# Fitting a nanobody to an AIG2-like family protein

A protein surface that mixes greasy side chains with exposed backbone and polar groups poses a double problem. A binder must cover the nonpolar parts while making up for the hydrogen bonds that buried polar atoms lose with water. Here that surface belongs to an AIG2-like family protein from Pseudomonadota, and the binder is a nanobody.

Target sequence: MTSETFLYFAYGSNMSAPRLLAADRTPSAQWMGAARVAGYRLVFDKVGRDGSGKADCERTGAPTDVVHGALFRIALGDRPALDRAEGLGNGYDAFEIGVDTDSGVASALTYLATRKDAALRPFTWYMHHVLHGARQCGLPSAYIAAIERVTAVRDLDAVRETHELSIYSKR

Starting nanobody: QVQLQESGGGLVQPGGSLRLSCAASGSISSILSMGWYRQAPGKQRELVAAIMRSGSTNYADSVKGRFTISRDNAKNTVYLQMNSLKPEDTAVYYCTAGTIRGTGFYWGQGTQVTVSS

Predicted structure:
């Protein structure tokens, strides 16, 4: 019995394959390549459960605004864990979106922010995940440089920070 | 839809080199990326390296600087040059192709790479 699969467009911390492939997330995820959506910009104003800003693929309608990300194929059986990891209904909702790829347009699942606060800042460990994924995926250097310039704040919960970054020291 | 034919595995001493190749055939126009995953006993499959049609590459941190993926678009073939091999590189290596349509992700039969003294 082969499980049905879906495409997932990640533009935030889930671009990091080590994070996305964790056993309690989507171990079935298979990296497909880079993808992008025009008419959107990347900001970090989605209200996180930990009080920090998370990635927001914000629609602007401007054709020169582009969000880059990673495209993954995932077994349908992993969808509930992905929804939980994304906090579906807690500041993100699930959408199907057309993404541009080097092989044409694909329809992919993504999570778009529904709860936003422009005063929030992302934690430095969160930005580490975003940058790791962006570099691993080979996103444009100017795009990565813009992410590097985002103001981030240190998480005062040192146990959480250590836990989040531990996936990079084990390999 | 897509068939993948791999070759090049084997037994090698630490510090040695191997070159894997994988040719794609069938419905190749929809292929977005090709690459290699590996699986050691008792471990999950992990991405090793992938290359997009455009030539952009993605490498696992554990292989950066040691492995090089390349693509011959005329032959629809990808190559993985594996240098400075270590015992922890021992695994079955699977060629993969990701497509944006249909079943969406295709696997080769796997080839064993063993690095030991």
């Amino acid at each position: 019995m082969t499980s049905e699969t879906f495409l997932y467009f990640a533009y935030g911390s889930n671009m990091s394959a080590p994070r996305l492939l964790a056993a309690d997330r989507t171990p079935s995820a298979q990296w497909m390549g880079a993808a992008r959506v025009a008419g959107y910009r990347l900001v970090f104003d989605k209200v996180g459960r930990d009080g920090s800003g998370k990635a927001d693929c914000e629609r602007t309608g401007a054709p020169t605004d582009v969000v880059h990300g990673a495209l993954f194929r995932i077994a349908l059986g992993d969808r509930p864990a992905l929804d939980r990891a994304e906090g579906l209904g807690n500041g993100y909702d699930a959408f199907e979106i057309g993404v541009d790829t080097d092989s044409g347009v694909a329809s992919a699942l993504t999570y778009l922010a529904t709860r936003k606060d422009a005063a929030l800042r992302p934690f430095t460990w969160y930005m580490h995940h975003v940058l790791h994924g962006a570099r691993q995926c080979g996103l444009p250097s100017a795009y990565i440089a813009a992410i590097e310039r985002v103001t981030a704040v240190r998480d005062l919960d040192a146990v959480r920070e250590t836990h989040e970054l531990s996936i990079y020291s084990k390999r | 839809q897509v068939q993948l034919q791999e070759s090049g595995g084997g037994l090698v001493q630490p510090g040695g080199s191997l070159r894997l190749s994988c040719a794609a055939s069938g419905s190749i126009s929809s292929i977005l990326s090709m690459g290699w995953y590996r699986q050691a006993p008792g471990k999950q499959r992990e991405l090793v390296a992938a290359i997009m049609r455009s030539g952009s590459t993605n490498y696992a941190d554990s292989v950066k600087g040691r492995f090089t993926i390349s693509r011959d678009n005329a032959k629809n073939t990808v190559y993985l040059q594996m240098n400075s091999l270590k015992p922890e590189d021992t695994a079955v290596y699977y060629c993969t192709a990701g497509t944006i349509r249909g079943t969406g992700f295709y696997w080769g039969q796997g080839t064993q790479v063993t690095v030991s003294s």

All structures and effects on binding are computed rather than measured. Numbering runs sequentially along each chain, without an antibody scheme, and residues belong to the nanobody unless identified as the target's. Each design is built on and compared with the best so far, called the reference.

## CDR1 and the flanks of CDR2

Can I order S33R/Y59L without worrying about losing binding? No, predicted binding drops sharply. In the reference, S33 of CDR1 hydrogen-bonds to the backbone of target M32, while Y59 of CDR2 only grazes target Q136. The variant cannot be placed reliably. Arginine may be too long for serine's site, but the two replacements cannot be judged separately.

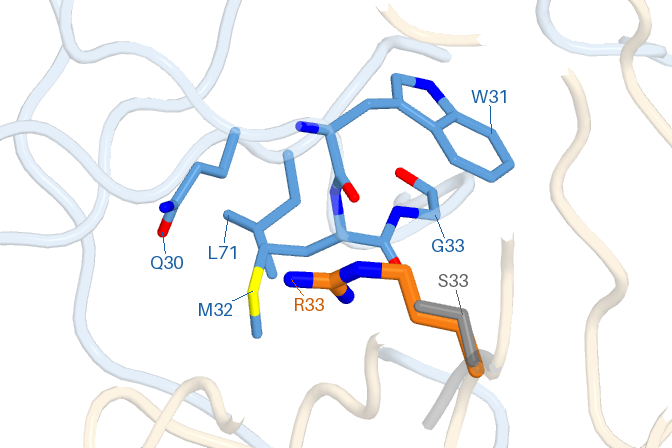
S33R is overlaid on the earlier pose near target W31, M32 and L71, with the old side chain gray, the new one orange and target residues blue. In every panel, a dashed line is a polar contact in that particular model; the text counts only contacts that most of the models share.

Is S33H harmful or helpful? Very harmful, the prediction suggests. No dependable binding arrangement emerges. A plausible reading is that serine's small hydroxyl reaches the backbone of target M32 through a space too narrow for an imidazole ring.

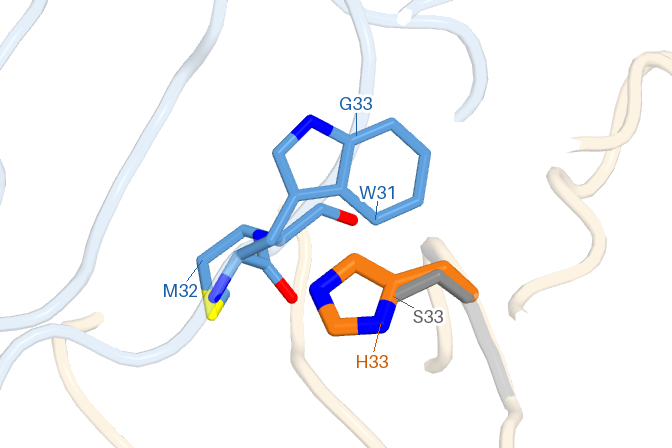
S33H is overlaid on the earlier pose beside target W31, M32 and G33.

How does S56N compare with the reference in affinity? It is predicted to outperform it, and becomes the new reference. This CDR2 serine has no stable target contact, whereas the longer asparagine just reaches target C137 and G138. Framework Y37 meanwhile loses its hydrogen bond to the backbone of target W31, so the contacts do not clearly explain the gain.

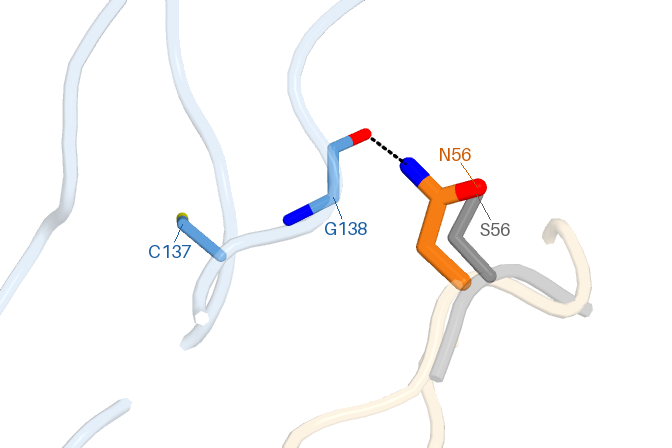
S56N appears with target C137 and G138.

## Packing from CDR3 and CDR2

If I100S were adopted, would it be worth keeping? No, modelled binding declines steeply. I100 in CDR3 rests against target S103, G104 and A106, and the serine variant finds no convincing position. Exchanging a branched hydrocarbon for a short polar group probably removes packing that anchors the loop.

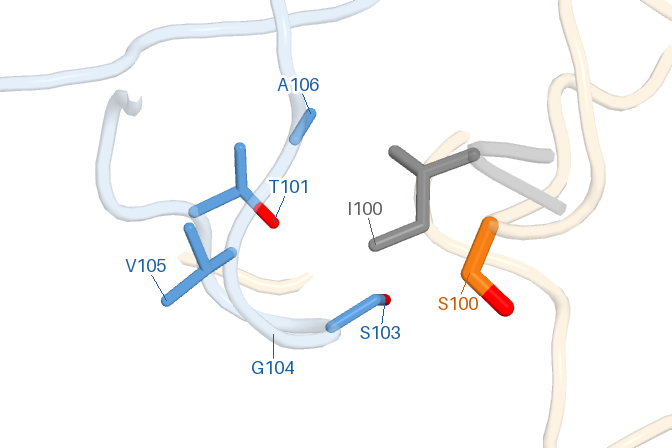
I100S is overlaid on the earlier pose near target S103, G104 and A106.

Can I order N58G without risking binding? No, binding is expected to fall a long way. N58 in CDR2 lies against target W31 and Q136, and with glycine the nanobody's placement becomes uncertain. Deleting the side chain likely uncovers that surface and may also loosen the binder's backbone.

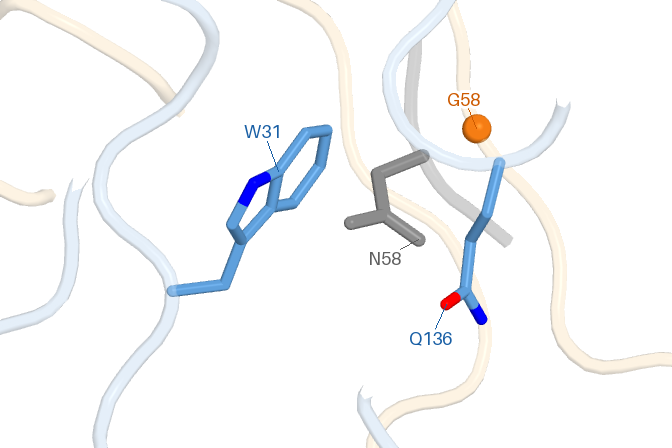
N58G appears with target W31 and Q136.

## CDR3 around the target's R73

Is A97S/T103D harmful or helpful? Helpful, by prediction, and both CDR3 replacements join the reference. Position 97 makes no lasting target contact before or after, and D103 brushes target T5 and R73 just as threonine does. Attraction between aspartate and that arginine is conceivable, but the contacts show no cause, and neither replacement can take the credit alone.

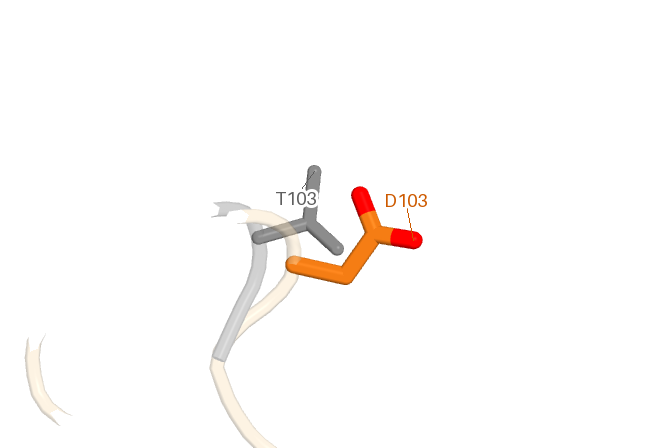
T103D is shown with no target residue close enough to draw.

How does G104P compare with the reference? Its predicted affinity falls far short. G104 lightly touches target M32 and R73, while the proline variant has no trustworthy placement. Glycine permits close approaches and backbone angles that proline's ring forbids, and CDR3 may need that freedom.

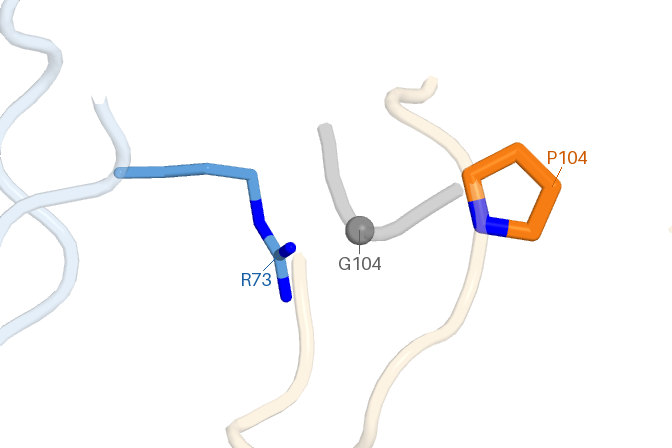
G104P is overlaid on the earlier pose beside target R73.

Would G102S/G104Q be worth keeping? No, computed binding declines greatly. Both glycines skim target R73 in the reference, and adding side chains leaves the complex poorly defined. Crowding or a changed loop shape would fit both this result and the proline result, although either replacement could be responsible here.

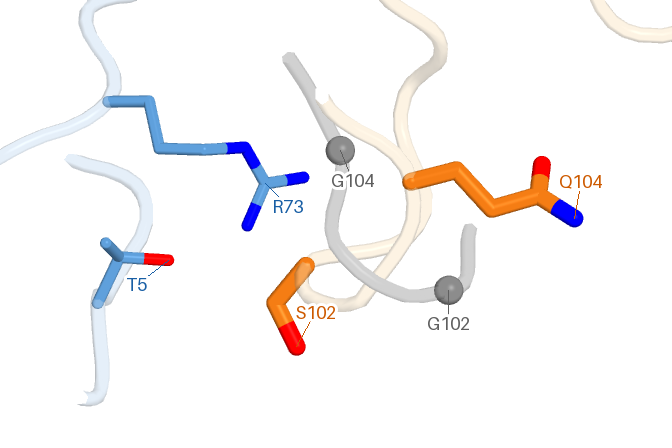
G102S/G104Q is overlaid on the earlier pose near target T5 and R73.

## The hydrogen-bonding serines

Is S54N safe to order as far as binding goes? No, predicted binding drops heavily. S54 in CDR2 hydrogen-bonds to target D102, and asparagine keeps such a bond while also pressing against that residue. However, M52 loses its own packing against target D102. The larger amide may displace its neighbour, though these modest changes hardly explain so large a loss.

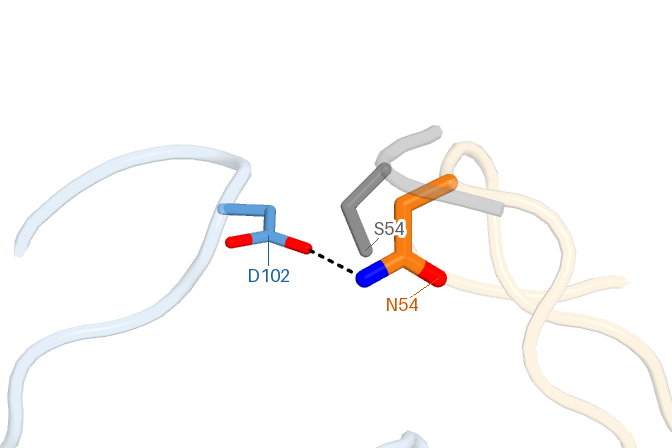
S54N appears with target D102.

Is S33G harmful or helpful? Harmful, according to the calculation. The hydrogen bond to the backbone of target M32 disappears, and the nanobody sits differently, its new glycine just reaching target P63. Since both shrinking and enlarging S33 fare worse, the position seems to need a hydrogen-bonding group as well as small size.

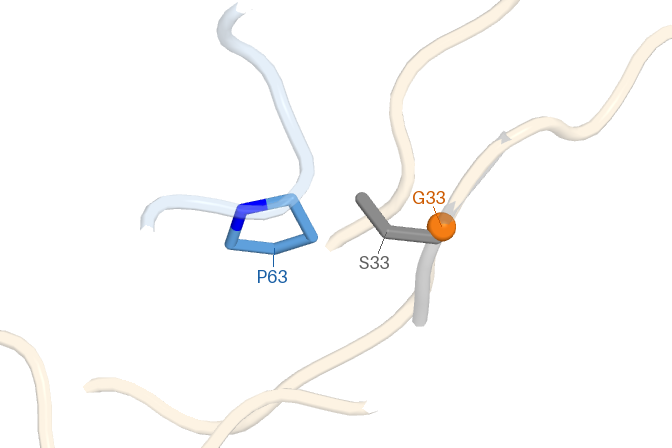
S33G appears near target P63, with the old binder overlaid on the new pose.

## Side chains across the binding loops

How does N58F/G102L compare with the reference? It falls far short in modelled affinity. The reference sets N58 against target W31 and Q136, with G102 close to target R73, but the variant has no reliable fit. Added hydrophobic bulk may crowd either site, and the pair does not reveal which.

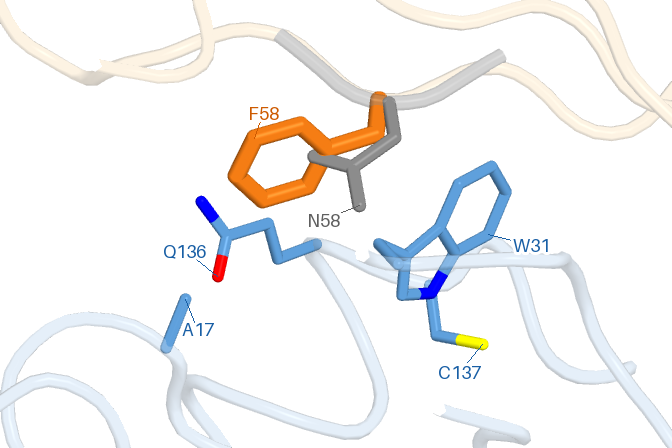
N58F is overlaid on the earlier pose near target A17, W31, Q136 and C137.

If L32I/F105L were adopted, would it be worth keeping? Not especially; predicted binding barely changes, and the reference stays. Before, L32 in CDR1 covers target M32, T101, D102 and S103, while F105 in CDR3 meets target Q30 and M32. Afterwards the nanobody docks differently, with I32 against target A38, V66 and D100, and L105 against target T64. The tie therefore does not show that these side chains are interchangeable at the original site.

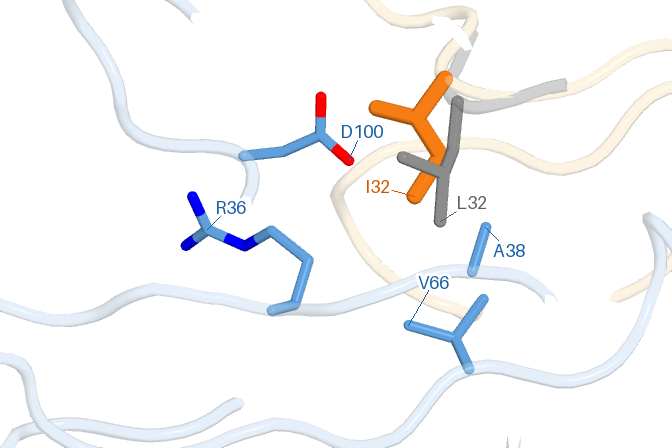
L32I appears near target A38, V66 and D100, with the old binder overlaid on the new pose.

Can I order Y59K without fear of losing binding? Yes, binding is predicted to improve, and this design becomes the reference. Y59 by now makes a backbone hydrogen bond to target Q136, which K59 only brushes. The nanobody shifts, however: S33 gains a hydrogen bond to the backbone of target W31 and packing against target M32, and Y37 meets target L21. In exchange, I31 loses its backbone bond to target S103, and L32 leaves target T101 and D102. The benefit probably comes from this reseating more than from any direct lysine contact.

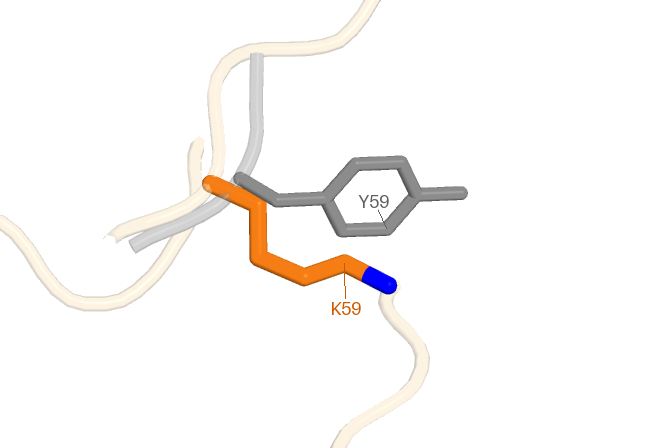
Y59K is shown with no target residue near enough to draw.

## The patch around the target's M32

Is L32Q/I100L harmful or helpful? Helpful, as computed, and both replacements are carried forward. L32 merely rests on target S103, whereas glutamine's amide can hydrogen-bond, and Q32 does so with that serine. L100 keeps isoleucine's contact with target M32 and its backbone bond to target R73, while its differently branched side chain also reaches target L7 and T101. Elsewhere, F105 gains target A75, and G104 loses a backbone bond to target R73. Better polar matching and broader packing may both contribute, but neither is isolated.

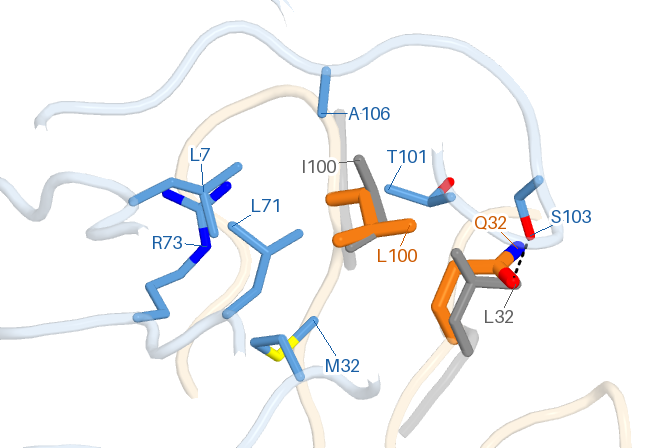
L32Q/I100L appears with target L7, M32, R73, T101 and S103.

How does G98L/L100Y compare with the reference? Its expected affinity is far lower, so the reference stands. G98 lies just within reach of target Q30 and M32, and L100 already fits against target L7, M32 and T101. Enlarging both leaves no credible docking arrangement, perhaps because one or both overfill the space beneath CDR3.

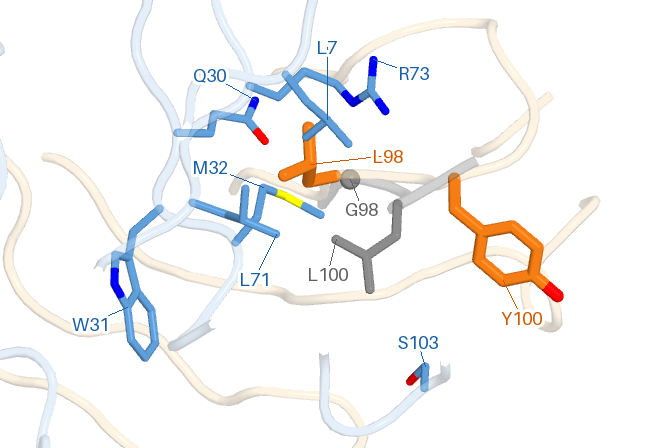
G98L/L100Y is overlaid on the earlier pose near target L7, Q30, M32 and R73.

## The whole interface

The best design carries L32Q/S56N/Y59K/A97S/I100L/T103D. It is predicted to bind far better than the starting nanobody, and its interface is modelled with confidence.

Final nanobody: QVQLQESGGGLVQPGGSLRLSCAASGSISSIQSMGWYRQAPGKQRELVAAIMRSGNTNKADSVKGRFTISRDNAKNTVYLQMNSLKPEDTAVYYCTSGTLRGDGFYWGQGTQVTVSS

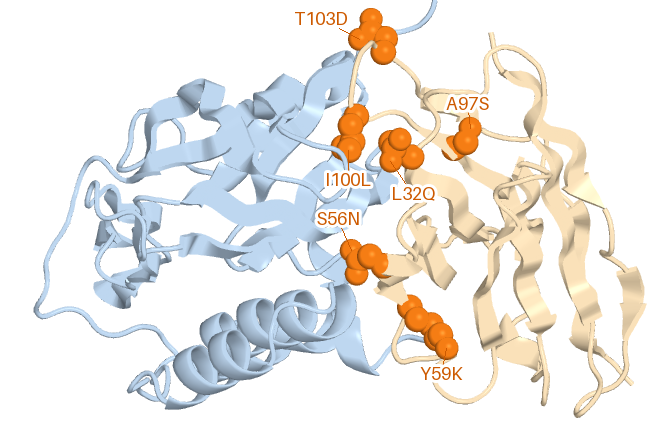
The final complex shows the target in pale blue and the binder in pale orange, with side chains that differ from the start as orange spheres.

The predictions favor a binder that covers target W31 and M32 and makes hydrogen bonds around them. A50, M52 and N58 lie against the target tryptophan, while the small hydroxyl-bearing S33 bonds to its backbone. Serine is also preferred at 54, opposite target D102. Position 100 suits a branched aliphatic side chain, best as leucine together with glutamine at 32. Lysine is favored at 59, whose backbone again bonds to target Q136 in the final complex.

In CDR3, the backbones of T99, L100 and G102 hold target R73, and the ring of F105 spreads across neighbouring target residues, including Q30 and A75. Keeping the glycines at 98, 102 and 104 looks prudent, although only 104 is tested alone. The predictions argue against bulk or glycine at 33, asparagine at 54, glycine at 58, serine at 100 and proline at 104.